# Tuning a nanobody against a bacterial HPt domain protein

The target was a bacterial HPt domain-containing protein, from a family known for relaying phosphoryl groups in signalling. The site was largely helical, with polar, hydrophobic and charged patches side by side. Every structure and binding outcome here came from computation, and none was measured experimentally.

Target sequence: MGAKIFGEELAIQKSSEIPKECKRYISHHVRNGLVSIMGAAMRLKDEPGALDDLECCIKHIAVDLEKVGL

Starting nanobody (VHH, 123 residues): QVQLVESGGGLAKPGGSLRLSCVATGTSDLAGIKGWYRQAPGKDRELVAEINYYGKTRYADSVKGRFTISRDDAKNAVYLQMSDLKSEDTAVYYCNILLLEVDEDSWSLVHYWGQGTRVTVSS

This is the structural model for those sequences.
Amino acid sequence: MGAKIFGEELAIQKSSEIPKECKRYISHHVRNGLVSIMGAAMRLKDEPGALDDLECCIKHIAVDLEKVGL
Amino acid sequence: QVQLVESGGGLAKPGGSLRLSCVATGTSDLAGIKGWYRQAPGKDRELVAEINYYGKTRYADSVKGRFTISRDDAKNAVYLQMSDLKSEDTAVYYCNILLLEVDEDSWSLVHYWGQGTRVTVSS
Repeated sequence: MGAKIFGEELAIQKSSEIPKECKRYISHHVRNGLVSIMGAAMRLKDEPGALDDLECCIKHIAVDLEKVGL
Repeated sequence: QVQLVESGGGLAKPGGSLRLSCVATGTSDLAGIKGWYRQAPGKDRELVAEINYYGKTRYADSVKGRFTISRDDAKNAVYLQMSDLKSEDTAVYYCNILLLEVDEDSWSLVHYWGQGTRVTVSS
């Protein structure tokens, strides 16, 4: 059981009102960023540069979210 | 359905060059991590090169400085420029895309593979 945010049930209910193109943008960048993070994480033990790659991927996700006010 | 189609394999002489191409269909806007693997006779499949969503590349030590991976997002394609070819580069080369697939209760990383294109380097 995980913690819920304030108003989570309402937010989930209202998510259908988000324009599809906005959902597509967020999904595209976040999902592809997560793949790159997972790829870097699998190399952390064995490759010196993997941590830098992981941090770079996290920064890119943050930048992509900021582009749409998040 | 994701489908990967490789091309550009063939015969080359030592010191020569080849350019492999891979075009993906059946995926909308997901880019994932794209890569090239190879399998020589009697050996296990190994990573040759990959390029992640942000353009960061990785190469096997045996091909560094000789091979270059690149992509064309508009064509949903990935390429491997092979230069200074050696007999040990002889193998079947496979295109690969690693994608995040999400279902109702979970998500997973899924590899998609092409059929392979043969590269033979001999004098």

Numbering runs sequentially along each chain and follows no antibody scheme. In the starting model, the binder's CDR1 lay against target His28, Asn32 and Val35. CDR2 reached from target His29 and Ser36 to Arg43, Asp53 and His60, while CDR3 covered target Arg31, Leu34, Val35 and Met38. A script built each mutant from the current lead, meaning the best design up to that point.

## Binder Tyr53, Gly32 and the surrounding loops

Relative to the starting design, D29H with Y53Q weakened the predicted association. Binder Tyr53 had hydrogen-bonded to target His28 and His29 and rested against Asn32, while binder Asp29 also engaged His28. The mutant could not be placed reliably. Losing the aromatic ring was a plausible cause, but neither change was tested alone.

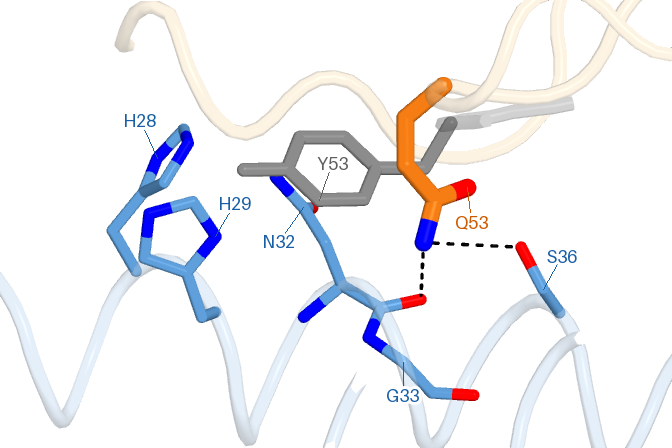
Y53Q near target His28, His29 and Asn32, with the old side chain gray, the new one orange and target residues blue. Throughout, dashed lines are the polar contacts of just the one model drawn; only those that persist from model to model count as bonds in the text.

In the L30W, Y53R and L109K mutant, the modelled hold on the target was far weaker. No dependable pose emerged. Besides removing Tyr53, this mutant put a charge where binder Leu109 had covered target Val35 and Met38, probably a poor match for that greasy surface.

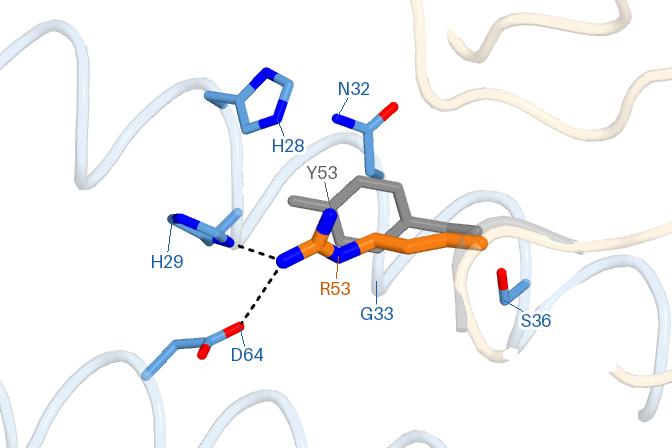
Y53R beside target His28, His29, Asn32 and Asp64.

Set against the current lead, the D29P, G32R and Y54K mutant was predicted to bind far more weakly. Binder Asp29 and Gly32 had made backbone hydrogen bonds with target His28 and Asn32, respectively, and binder Tyr54 had leaned on target Cys57 and His60. The new binding geometry was uncertain, and the three effects could not be separated.

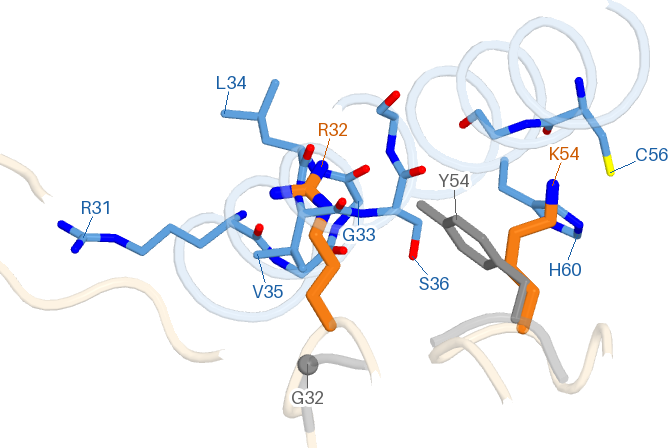
Y54K and G32R laid onto the earlier design's pose, near target Asn32, Ser36, Cys57 and His60.

Next came I33Y with Y53N, and the predicted call was sharply reduced binding. Binder Ile33 had nestled against target Val35 and Ser36. Extra bulk there, or the loss of Tyr53's ring, might have been responsible, but the model offered no trustworthy arrangement to check.

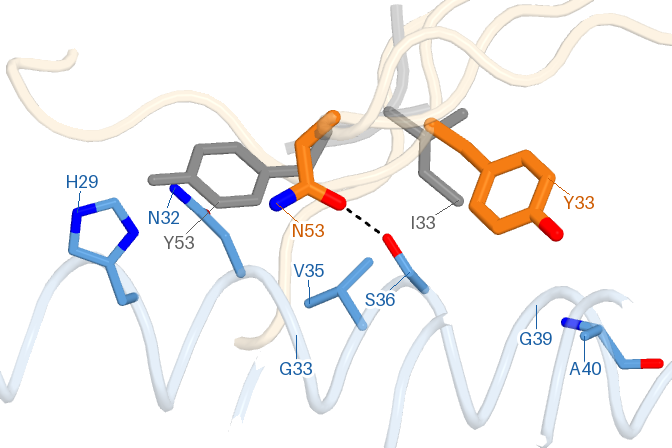
Y53N and I33Y with target His29, Asn32, Val35 and Ser36.

The thing to know about G32L, L99F and L100Y is that together they greatly weakened the computed interaction. Binder Leu100 had sat against target Arg31 and Leu34, whereas binder Leu99 only grazed Val35. All three changes added bulk, so crowding was possible, although the pose was too uncertain to show it.

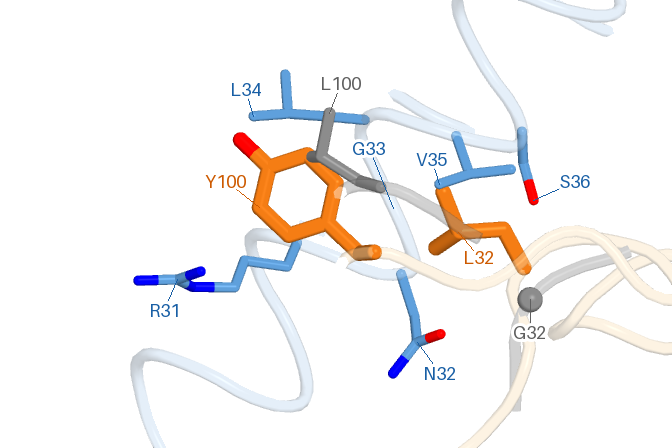
L100Y and G32L overlaid on the earlier design's pose, near target Arg31, Asn32, Leu34 and Val35.

The predicted affinity with Y53A, Y54R and L99F trailed that of the current lead by a wide margin. The binder's paired tyrosines had spanned the target from His28 to His60, and this mutant found no convincing fit. Alanine and arginine presumably replaced those broad rings poorly, though L99F could also have contributed.

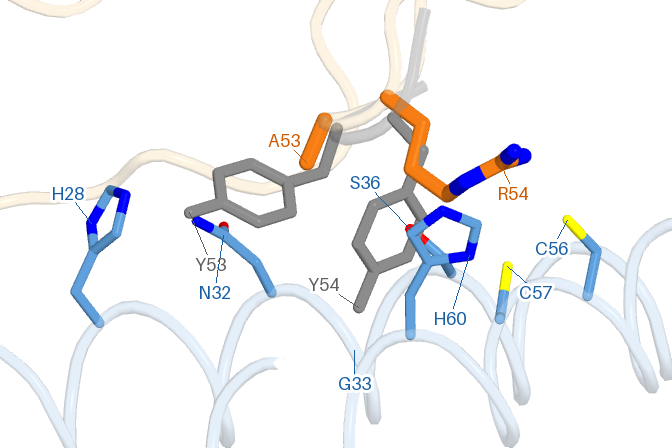
Y54R and Y53A among target His28, Asn32, Cys57 and His60.

## The CDR2 residues flanking the tyrosines

Relative to the current lead, still the starting design, G55L strengthened the predicted association and was carried forward. Neither glycine nor leucine touched the target consistently at this stage. Elsewhere, binder Asp29 gained hydrogen bonds to target His28 and Asn32, while the backbone bonds linking binder Asp29 to His28 and binder Ala31 to Asn32 disappeared. The benefit may have been indirect, perhaps through a less flexible CDR2.

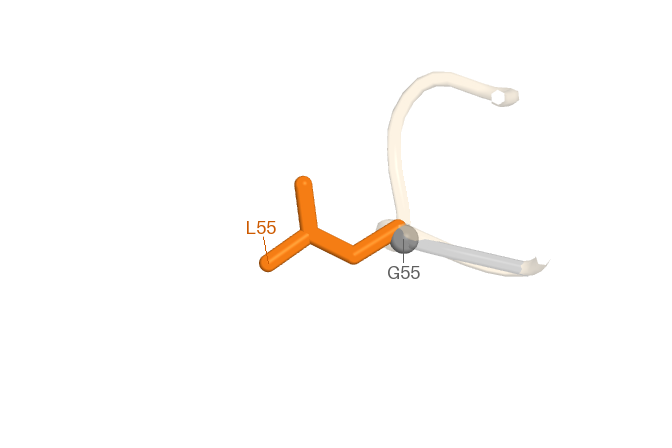
G55L, with no target residue close enough to be drawn.

In the N52L mutant, the binder's computed grip was far weaker. Binder Asn52 had rested on target Ser36, and with leucine the complex could not be modelled with confidence. The two side chains are similar in size, which suggested that this position needed polarity.

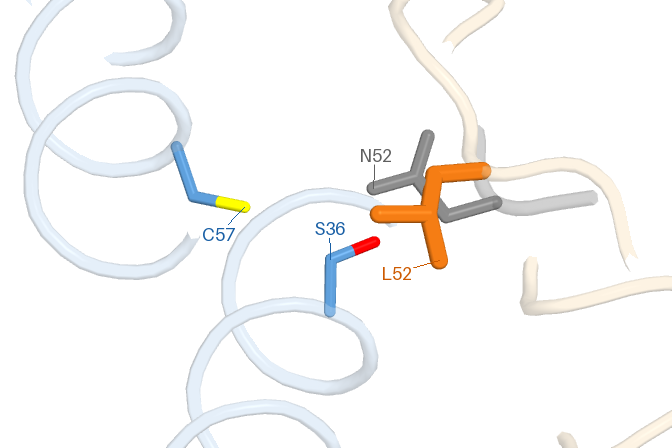
N52L next to target Ser36 and Cys57.

## Target Val35 and its surroundings

Compared with the current lead, the L98F and L109F mutant was predicted to bind tighter, and both changes were kept. Binder Leu98 had touched only target Val35, whereas Phe98 also reached Met38 and Met42. Binder Phe109 retained the leucine's contacts with Val35 and Met38. Aromatic rings pack well against methionine, so fuller coverage of this hydrophobic patch was a likely explanation, with the credit belonging to the pair.

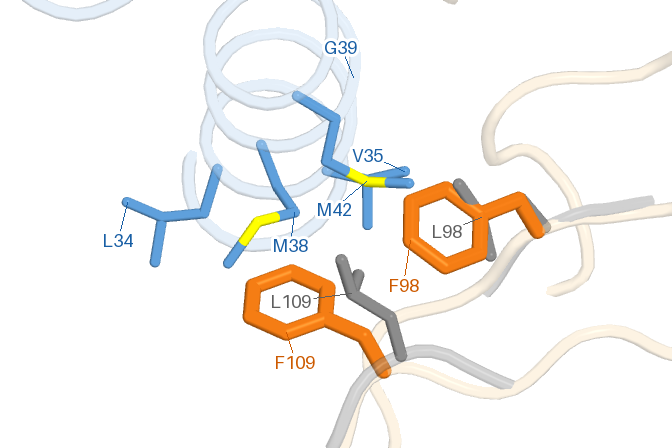
L98F and L109F against target Leu34, Val35, Met38 and Met42.

For D29Y, G32Y and Y54W, the prediction was a large drop in binding. The mutant had no reliable placement. It replaced binder Asp29, by then hydrogen-bonded to target His28 and Asn32, and enlarged all three positions, so lost polar contacts and crowding were both candidates.

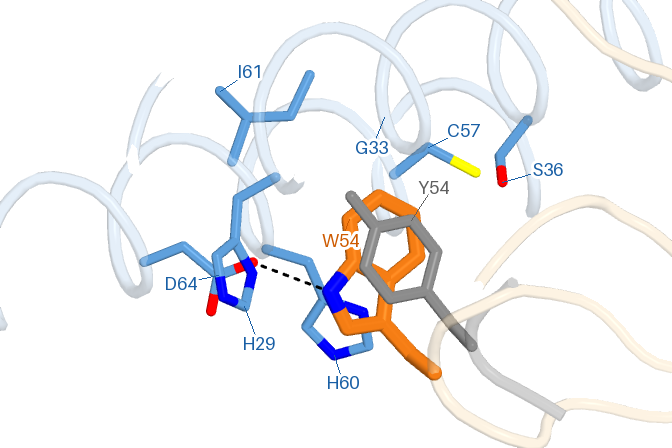
Y54W near target Cys57, His60, Ile61 and Asp64.

The main point about I33V, Y53S and L99Q is that they left the modelled interaction much weaker. Binder Ser53 still touched target Asn32 but lacked the tyrosine's hydrogen bonds and its packing against His28 and His29. Binder Val33 kept target Val35 and lost Ser36, while binder Gln99 only brushed the surface. Binder Asp29 also lost its bond to Asn32, and binder Asn52 its contact with Ser36, suggesting a general loosening.

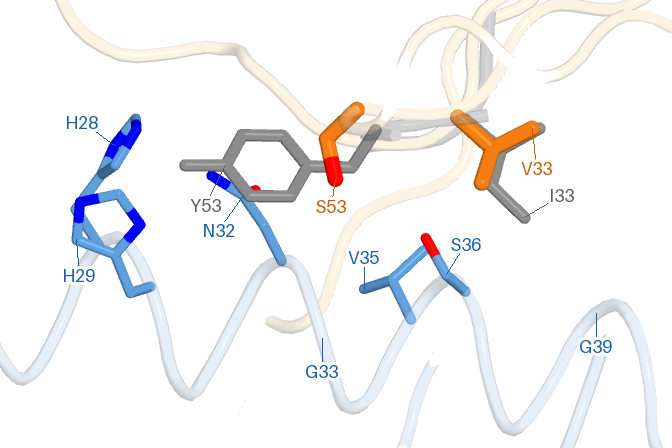
Y53S and I33V with target His28, His29, Asn32, Val35 and Ser36.

The expected affinity with L99I and V102I about equalled that of the current lead, so neither was adopted. Binder Ile99 skimmed target Val35 and binder Ile102 lay against target Arg31, much as their predecessors had. Binder Phe109 picked up target Leu34 without evident benefit.

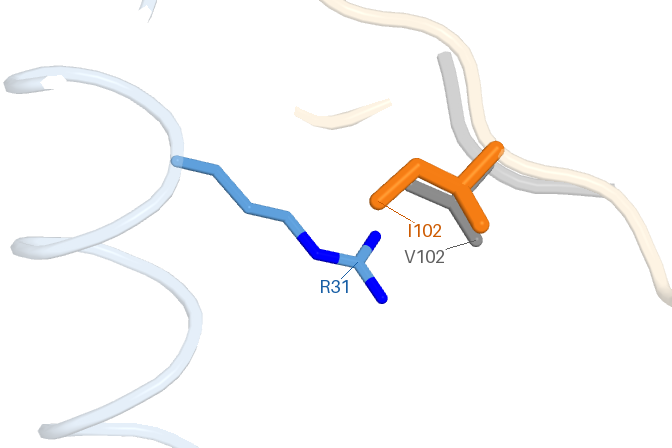
V102I beside target Arg31.

## CDR1 and its neighbours around target Asn32

Relative to the current lead, G32E greatly weakened the predicted association. Binder Glu32 pressed against target Asn32 and Val35 but lacked glycine's backbone hydrogen bond to Asn32. Binder Asp29 lost its bond to Asn32 too, and binder Ile33 and Asn52 came away from target Ser36. In this setting, the glutamate seemed to unseat its neighbours.

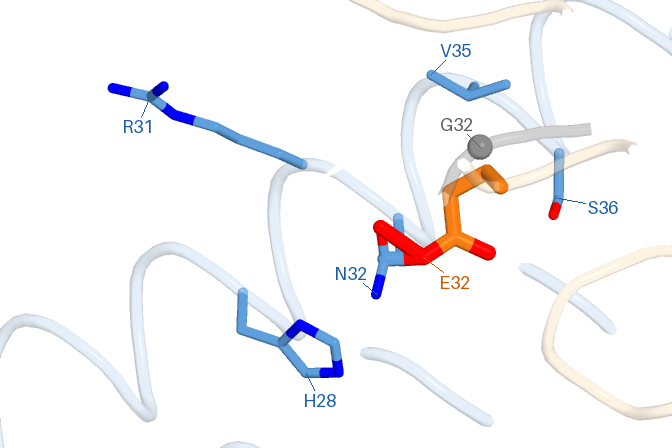
G32E among target His28, Asn32, Val35 and Ser36.

In the S28G, I33T and W107S mutant, the modelled hold was stronger, and it became the current lead. Binder positions 28 and 107 had no persistent target contact before or after, and binder Thr33 only grazed target Val35 and Ser36, where isoleucine had packed. The contacts did not explain this gain.

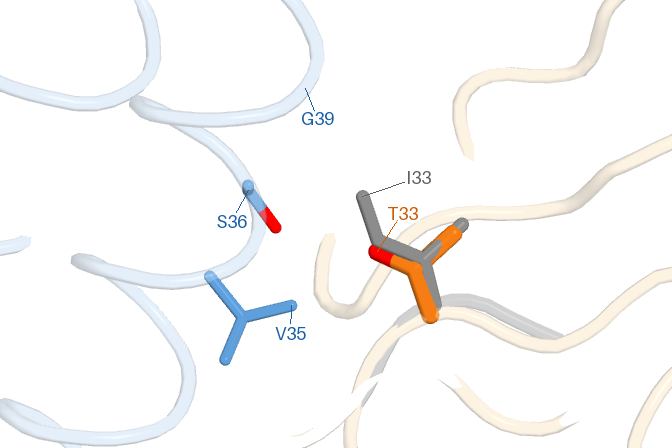
I33T near target Val35, Ser36 and Gly39.

Against that new lead, the G32R, F98I and V102A mutant was predicted to bind far more weakly. Its pose was unresolved. It shrank the side chains that had covered target Val35, Met38 and Arg31, and added a long cationic one near Asn32. Any of these could have been costly.

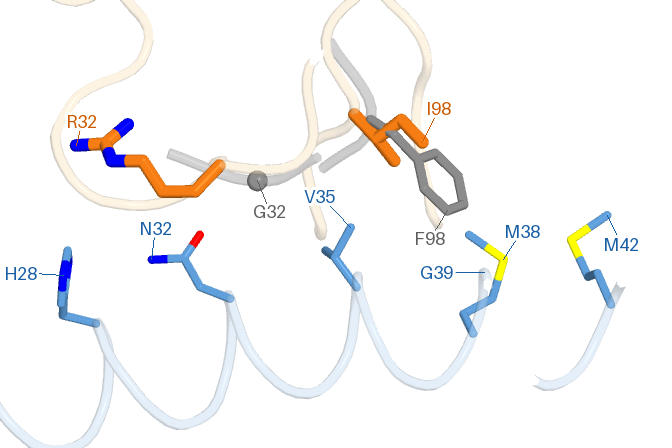
F98I and G32R with target His28, Asn32, Val35, Met38 and Met42.

G32E was then tried alone on the Thr33-containing lead, and the predicted call was greatly reduced binding. Binder Glu32 made only glancing contact with target Asn32 and Val35, without the backbone hydrogen bond. Binder Asp29 lost its bonds to target His28 and Asn32, and binder Tyr53 its backbone bond with Ser36, again pointing to a disturbed polar network.

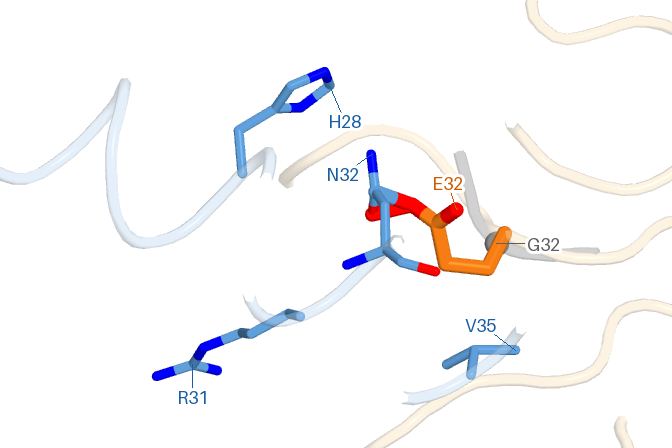
G32E beside target His28, Arg31, Asn32 and Val35.

The thing to know about G32E combined with N52R is that it strengthened the predicted interaction, and both changes were kept. Binder Arg52 traded asparagine's contact with target Ser36 for a salt bridge to Asp53, despite lying near the target's positive Arg43. Binder Glu32 now preserved the backbone bond to target Asn32, packed against Asn32 and His28, and hydrogen-bonded to His28.

Nearby, binder Leu30 and Thr33 settled against target Arg31 and Val35, respectively. Binder Asp29 exchanged its earlier hydrogen bonds for a backbone bond with His28, and binder Tyr54 left Ser36. Since G32E alone had fared badly on the same lead, N52R made the difference, perhaps by seating the loops so that glutamate could fit. N52R was never tried alone, so whether Glu32 helped or was merely tolerated remained open.

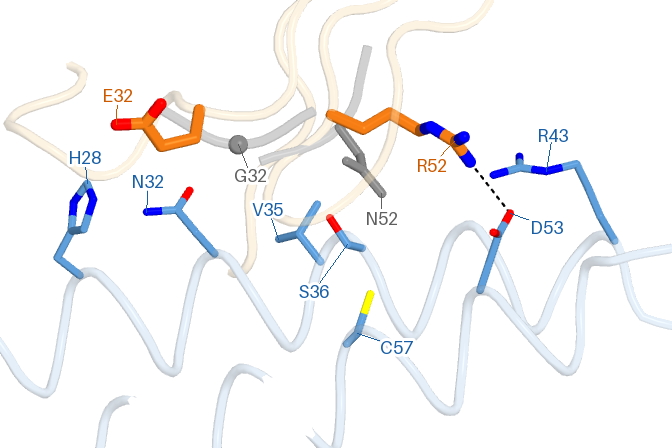
G32E and N52R with target His28, Asn32, Arg43 and Asp53.

## The whole interface

That mutant was the best design overall, with a confidently modelled interface and predicted binding far better than at the start. It carried S28G, G32E, I33T, N52R, G55L, L98F, W107S and L109F.

Final sequence: QVQLVESGGGLAKPGGSLRLSCVATGTGDLAETKGWYRQAPGKDRELVAEIRYYLKTRYADSVKGRFTISRDDAKNAVYLQMSDLKSEDTAVYYCNIFLLEVDEDSSSFVHYWGQGTRVTVSS

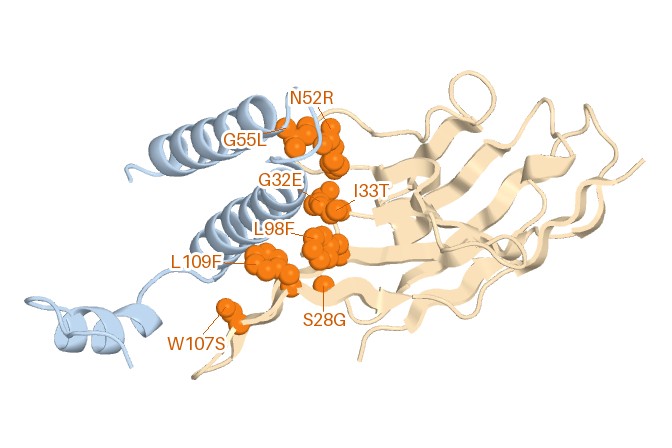
The final complex, with the target pale blue, the binder pale orange and side chains that differ from the start as orange spheres.

At the target's polar patch of His28, His29 and Asn32, the predictions favored a binder with tyrosine at 53 and a backbone hydrogen bond from position 32 to Asn32. Glycine supplied that bond, as did glutamate when Arg52 accompanied it. Binder Asp29 supported this edge and, in the final model, formed a salt bridge with target Arg24.

Along the target stretch from Asp53 to Asp64, the favored design offered Arg52 for the salt bridge and Tyr54 for packing against Cys57, His60 and Ile61 and hydrogen bonding to Asp64. Binder Leu55, initially out of contact, ended up against target Asp53, Cys56 and Cys57. Nearby, binder Arg58 paired with target Glu47.

Over target Leu34, Val35 and Met38, the predictions favored large hydrophobic side chains, namely binder Phe98 and Phe109 together, with Leu100 alongside and Val102 against target Arg31.

They disfavored leucine at binder position 52 and every tested replacement of Gly32 made without Arg52. Mutants that replaced Asp29, Tyr53 or Tyr54, shrank Phe98 or put lysine at 109 also lost predicted binding, although those changes always came with others and could not be blamed individually.